The target is A-type ATP synthase subunit F from Haloferax volcanii.

Target sequence: MSQEIAVIGSPDFTTGFRLAGVRKFENVPDEAKDDELDEAVTRTLEDEDVGIIVMHEDDLDHLSRNARQSVERSIEPTLVTLGGSGGASGLRDQIKRAIGIDLMDE

Starting minibinder: SPLAITKKEIEDARRRAEEVLRENAEEMKREGKDSPAFVREIGDGVFLVFLLRIRMEKKRALQ

The two are predicted to dock like this:
Amino acid sequence: MSQEIAVIGSPDFTTGFRLAGVRKFENVPDEAKDDELDEAVTRTLEDEDVGIIVMHEDDLDHLSRNARQSVERSIEPTLVTLGGSGGASGLRDQIKRAIGIDLMDE
Amino acid sequence: SPLAITKKEIEDARRRAEEVLRENAEEMKREGKDSPAFVREIGDGVFLVFLLRIRMEKKRALQ
């Protein structure tokens, strides 16, 4: 039943995942994150259809302590964070850590 | 590892990501999001989603 991926973040962050067929989004623009991100995360944690939450690593700093602990400690859905170190190499490393694969060519 | 993604699965995921970009090329152009750098970033995101779904299926199969 937990077969969906949910993406939480700014519209620029979520756009690529929409094209990939992700159906669960919380679009929170940068200027609203302090006010709205907690509830967006809480709604997503309560969605029984969601197995993975994808967020930009920097967005965790906008969460209350309680919401941040809840999403970081969740086993299902599991949080996957992207970003946090600049450039394409940082993204590849975070994908590798999250799913255990080297995305560089053999 | 039973959660490992095979080379074939990686190749299939990349191929599907390229198909998604192709299918959505006009929407991306209409939104002004057709620079080569942005297209590559979108393709990587799509690729990631397909890899995550494979891992979710393998994880579920272990339960």

All structures and outcomes here are computed predictions, and none has been tested by experiment.

## Mutant 1

Variant N24L + I42G + L48M has slightly lower predicted affinity than the starting design, which remains the current lead. Before the swaps, N24 in binder helix 1 rests on target L19. In helix 2, I42 covers target G16, and L48 sits among target F17, L82 and I95. The mutant cannot be placed reliably, so disturbed packing is only a possible explanation.

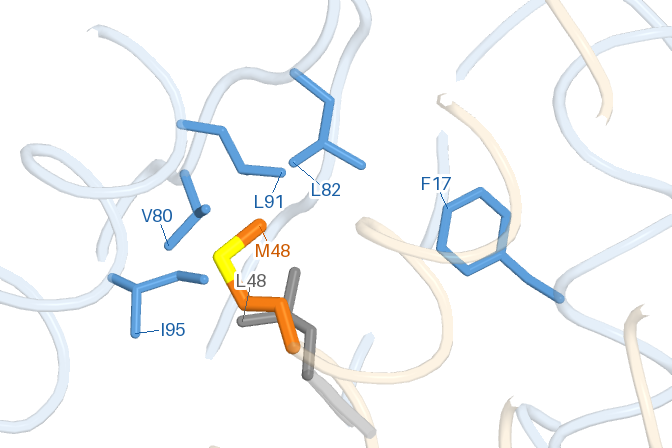
Binder swap L48M, with the old side chain gray, the new one orange, and target F17, V80, L82, L91 and I95 blue. Here and below, any dashes link polar atoms that lie close in one sampled model; a bond that most other predictions lack is treated as absent in the text.

## Mutant 2

The S1N + R14E variant is predicted to bind about as well as the lead and is not kept. At the binder's N-terminus, N1 gains a hydrogen bond to target D102, while E14 in helix 1 grazes target R92. Neither position had a steady partner before. Losses elsewhere, including binder V20 against target L19, may offset the gains.

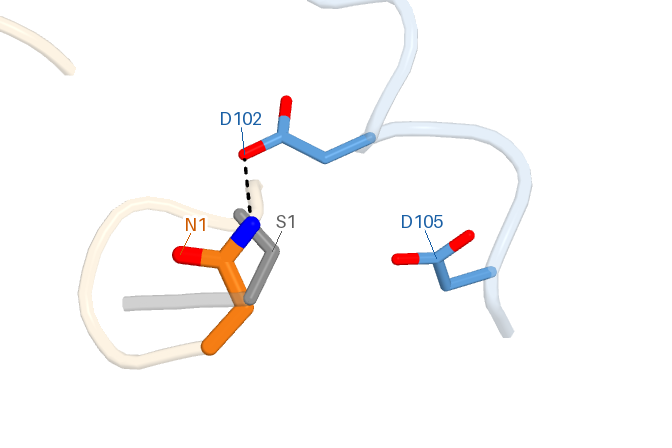
Binder swap S1N with target D102 and D105.

## Mutant 3

No real effect on affinity is expected from I5F + R60Y, and the lead stands. In the binder's opening loop, I5 meets target I101, while the larger F5 also reaches target I99 and L103. Binder Y60 hydrogen-bonds to target Q3, which R60 only brushed. Binder I42 and M56, however, let go of target G16 and I52 respectively, suggesting a trade of contacts.

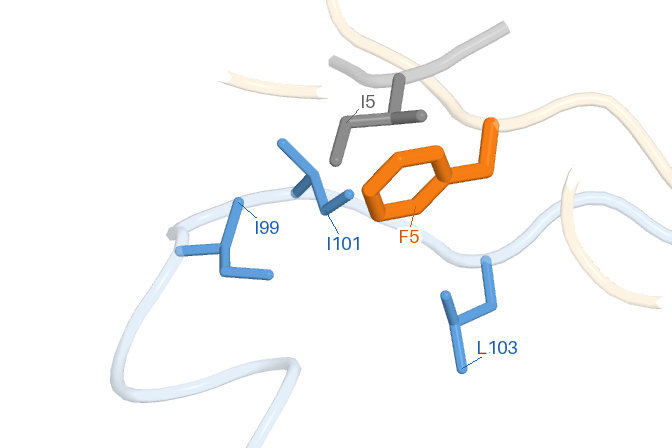
Binder swap I5F with target I99, I101 and L103.

## Mutant 4

With R22E + V49I + K59R, predicted binding is comparable, so the lead is unchanged. Binder V49 in helix 2 lies against target F17, A20 and V22. Isoleucine extends this to target I5, but binder L52 loses target I99. Binder E22 and R59 have no steady partners. Extra bulk at position 49 brings no evident benefit in this combination.

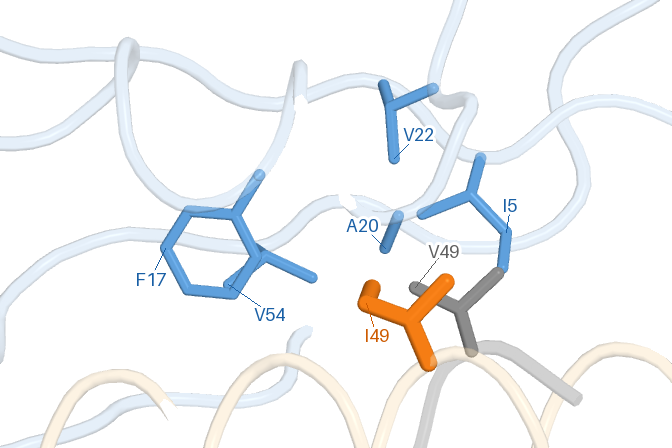
Binder swap V49I with target I5, F17, A20, V22 and V54.

## Mutant 5

K7E + R53M + I54R is predicted to roughly preserve affinity and is not carried forward. In binder helix 2, R53 hydrogen-bonds to the backbone of target G21, whereas M53 leans on target I5. Binder E7 and R54 make no lasting contact. The whole binder also shifts, which makes individual effects hard to read.

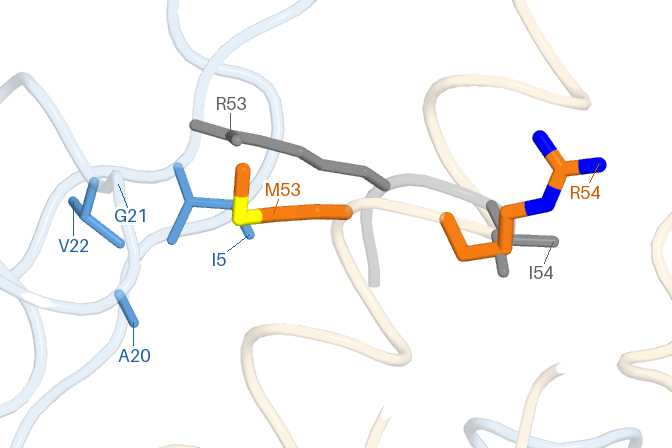
Binder swaps R53M + I54R with target I5, A20, G21 and V22.

## Mutant 6

Once N24I + V46D + R53L is introduced, the modelled interaction weakens, and the lead stays. Binder V46 normally lies on target L19 and A20, a nonpolar surface where burying an aspartate should be costly. Leucine cannot replace the hydrogen bond from binder R53 to target G21, and N24I alters another partner of target L19. These are inferences, since the mutant has no dependable binding position.

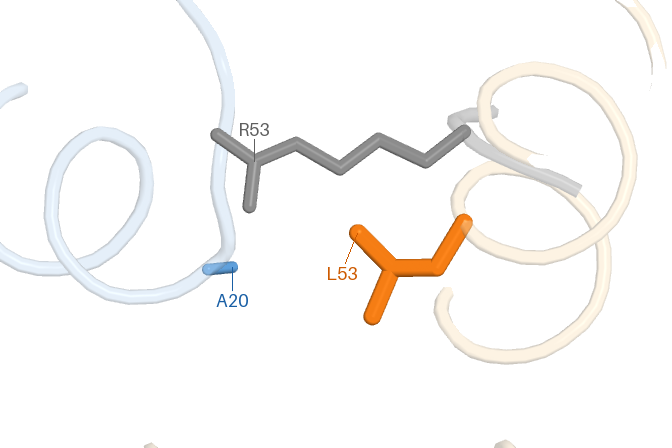
Binder swap R53L with target A20, the old binder overlaid on the new pose.

## Mutant 7

Variant K8E has lower predicted affinity than the current lead and is dropped. The swap reverses a charge in binder helix 1, but K8 has no steady target partner and the mutant's placement is uncertain. The contacts do not explain this result.

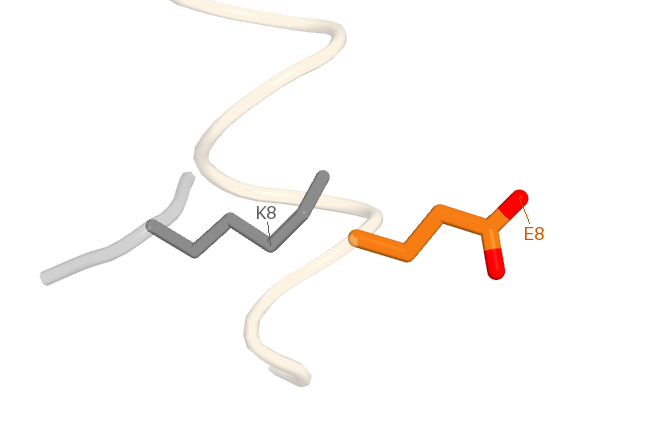
Binder swap K8E, the old binder overlaid on the new pose, with no target residue close enough to draw.

## Mutant 8

The R40E + V49A + R55Y variant is predicted to bind better and becomes the current lead. All three swaps lie in binder helix 2. Y55 gives up arginine's hydrogen bond to the backbone of target I99 but lies against both I99 and I101, nonpolar partners that suit an aromatic ring. Binder A49 only skims the patch around target F17 that valine occupied, and position 40 stays out of contact. Binder V46 now reaches target G16, so alanine may let the helix settle closer, though no swap can be credited alone.

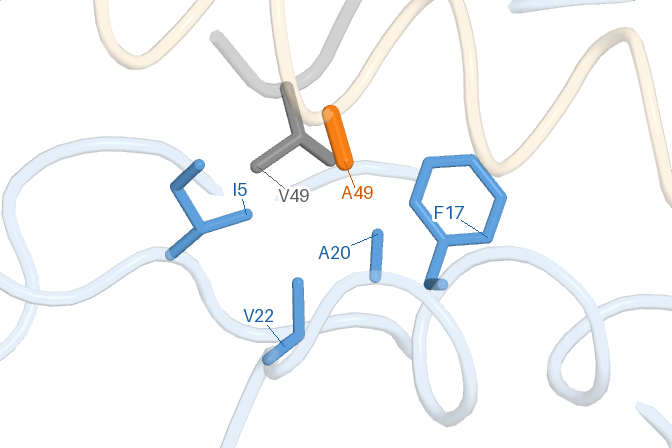
Binder swap V49A with target I5, F17, A20 and V22.

## Mutant 9

Little effect on affinity is expected from M28R + V46Y + M56S, which is set aside. Binder Y46 keeps target G16 and A20 and adds F17, while the small S56 gives up methionine's packing on target Q3, I5 and I52. Binder position 28 loses a faint contact with target L19. The binder shifts, and gains and losses seem to balance.

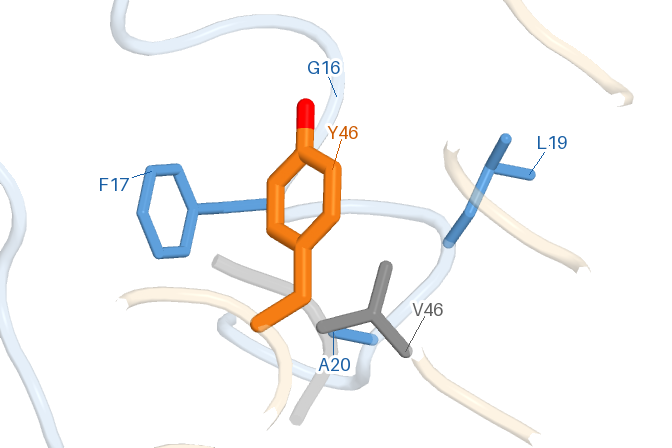
Binder swap V46Y with target G16, F17, L19 and A20.

## Mutant 10

If I10W + K33N + Y55I is made, binding is expected to be poorer, so the lead holds. Binder W10 keeps target L103 and adds R92, but the shorter N33, in the loop between the binder's helices, loses lysine's hydrogen bond to target T15. Binder I55 still meets target I99 and I101. The lost bond or the lost ring could be responsible, as could the bulk of tryptophan.

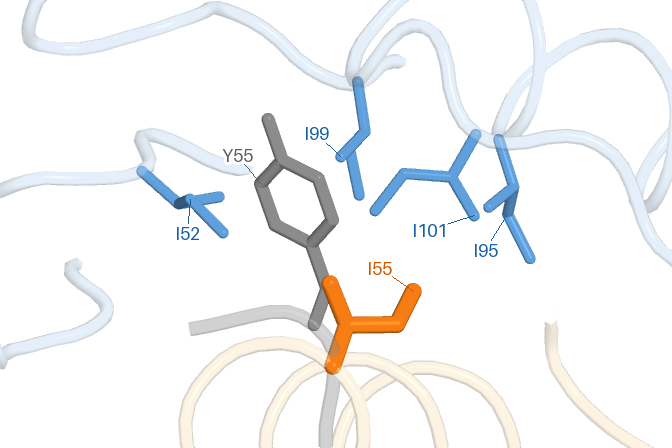
Binder swap Y55I with target I52, I95, I99 and I101.

## Mutant 11

R14M + A49V + Y55R is predicted to reduce affinity sharply and is discarded. Binder R14 had no steady contact, A49 sat lightly by target F17, and Y55 covered target I99 and I101. No reliable pose emerges for the mutant. Undoing two swaps from mutant 8 suggests that A49, Y55 or both matter, although R14M may share the blame.

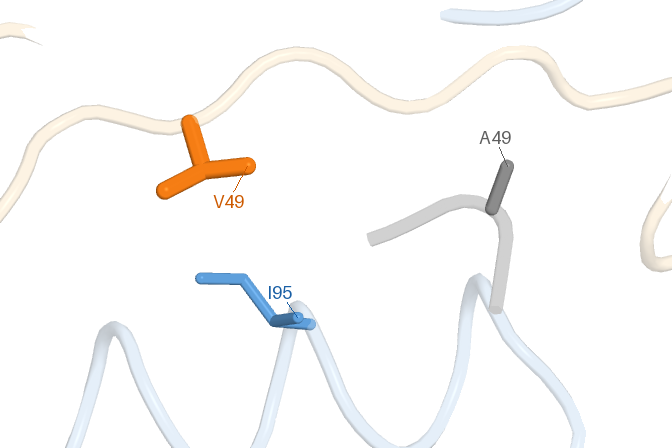
Binder swap A49V with target I95, the old binder overlaid on the new pose.

## Mutant 12

Once D44N is introduced, the modelled interaction persists essentially unaltered, and the lead keeps D44. This residue in binder helix 2 grazes target L91, and asparagine adds only a light touch on target A88. The charge appears to matter little at this edge of the interface.

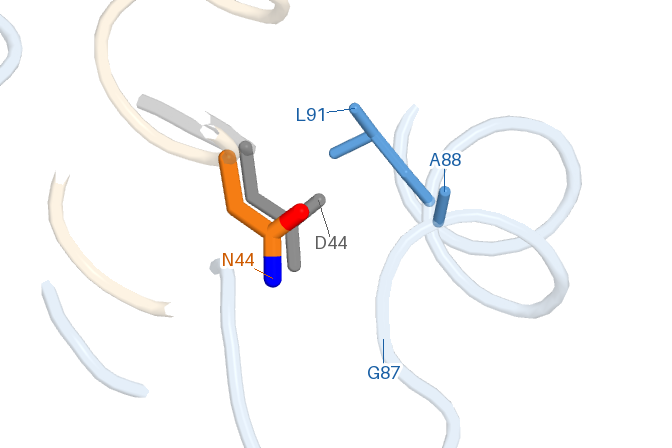
Binder swap D44N with target G87, A88 and L91.

## Mutant 13

Variant K7E + R14E + G43L has higher predicted affinity and becomes the current lead. In binder helix 1, positive residues with little or no target contact give way to glutamates that each form a salt bridge with target R92. Binder L43 has no steady partner, and binder E27 loses its bridge to target R18. Charge complementarity is a plausible cause of the gain. Each glutamate appeared separately without benefit in mutants 2 and 5, so they may need each other or the newer background, and G43L may also contribute.

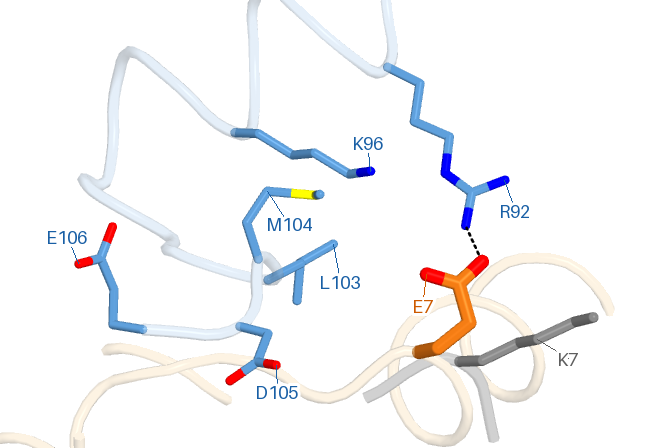
Binder swap K7E with target R92, K96 and L103 through E106.

## Mutant 14

The I5Y + N24L variant is predicted to bind far worse and is not kept. Binder Y5 reaches target I99 and I101, where isoleucine only brushed target L103, and binder L24 keeps asparagine's contact with target L19. Meanwhile, binder I42, V46 and M56 lose target T15, A20 and I5 respectively. The swaps may unseat helix 2, but their effects cannot be separated.

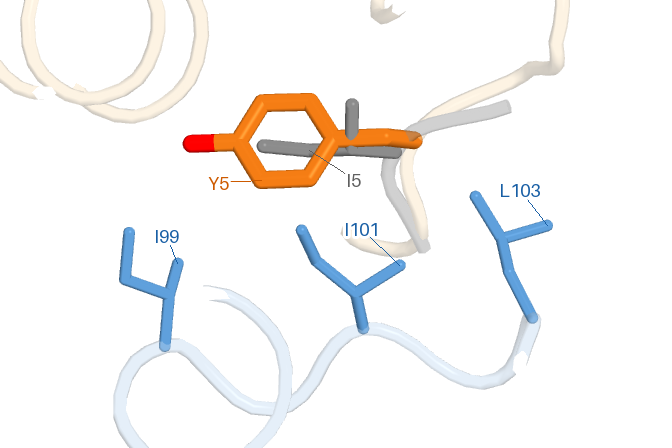
Binder swap I5Y with target I99, I101 and L103.

## Mutant 15

The expected effect of K29R on affinity is slightly beneficial, making this the current lead. Neither side chain at this site in binder helix 1 steadily touches the target, and binder R60 loses its packing on target Q3. The contacts leave the small gain unexplained.

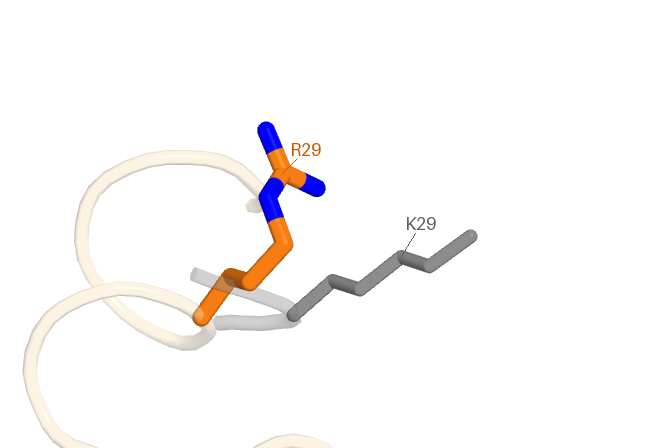
Binder swap K29R, with no target residue close enough to draw.

## Mutant 16

If A37E + R53M is made, binding is predicted to be better, and both swaps in binder helix 2 are kept. R53 hydrogen-bonded to the backbone of target A20, whereas M53 lies across target G21 and V22, a surface suited to a flexible nonpolar chain. Binder position 37 has no steady contact before or after. Methionine is the likelier contributor, but it brought no net gain in mutant 5, so any benefit seems to depend on context.

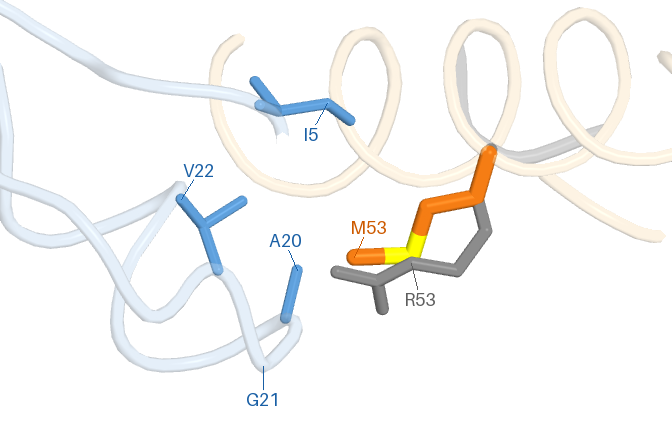
Binder swap R53M with target I5, A20, G21 and V22.

## The final design

Mutant 16 is the best overall, with a confidently modelled interface and far better predicted binding than the start. It carries K7E + R14E + K29R + A37E + R40E + G43L + V49A + R53M + R55Y.

Final minibinder: SPLAITEKEIEDAERRAEEVLRENAEEMRREGKDSPEFVEEILDGVFLAFLLMIYMEKKRALQ

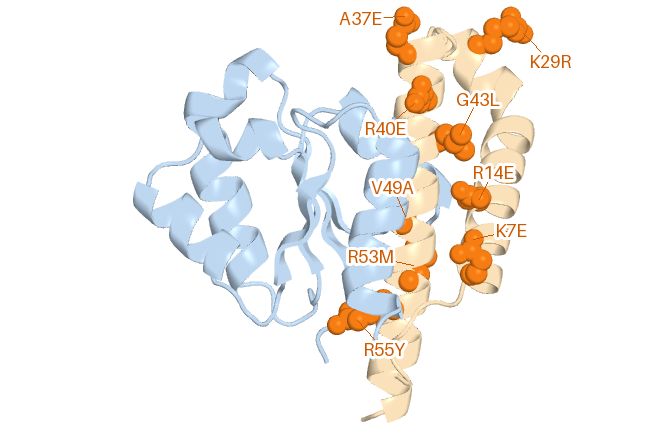
The final complex, with the target pale blue, the binder pale orange, and side chains that differ from the start as orange spheres.

## What this target wants

The predictions favor a largely nonpolar face on binder helix 2. In the final model, binder I42 and V46 cover the target helix around G16, and binder L48 sits among target F17, V80, L82 and I95. Binder L51 meets target I95, while binder L52 and M56 meet target I52. Within this face, the favored combination is a small residue at 49 beside target F17, methionine at 53 over target G21 and V22, and tyrosine at 55, which ends up against target I52 and L103.

Around this core, binder I5 and I10 hold target L103 and M104, binder V20 and N24 rest on target L19, and binder K33 hydrogen-bonds to target T15. Glutamates at binder positions 7 and 14 accompany a predicted gain, although their bridges to target R92 are not among the final model's steady contacts.

The predictions disfavor K8E and the combinations that put aspartate at binder position 46, replace Y55, or turn N24 into leucine or isoleucine. Of these, only K8E was tried alone. Larger side chains at binder positions 5, 10, 46 and 49 add local contacts without improving predicted binding in the mutants that carry them, so each swap is best judged across the whole interface.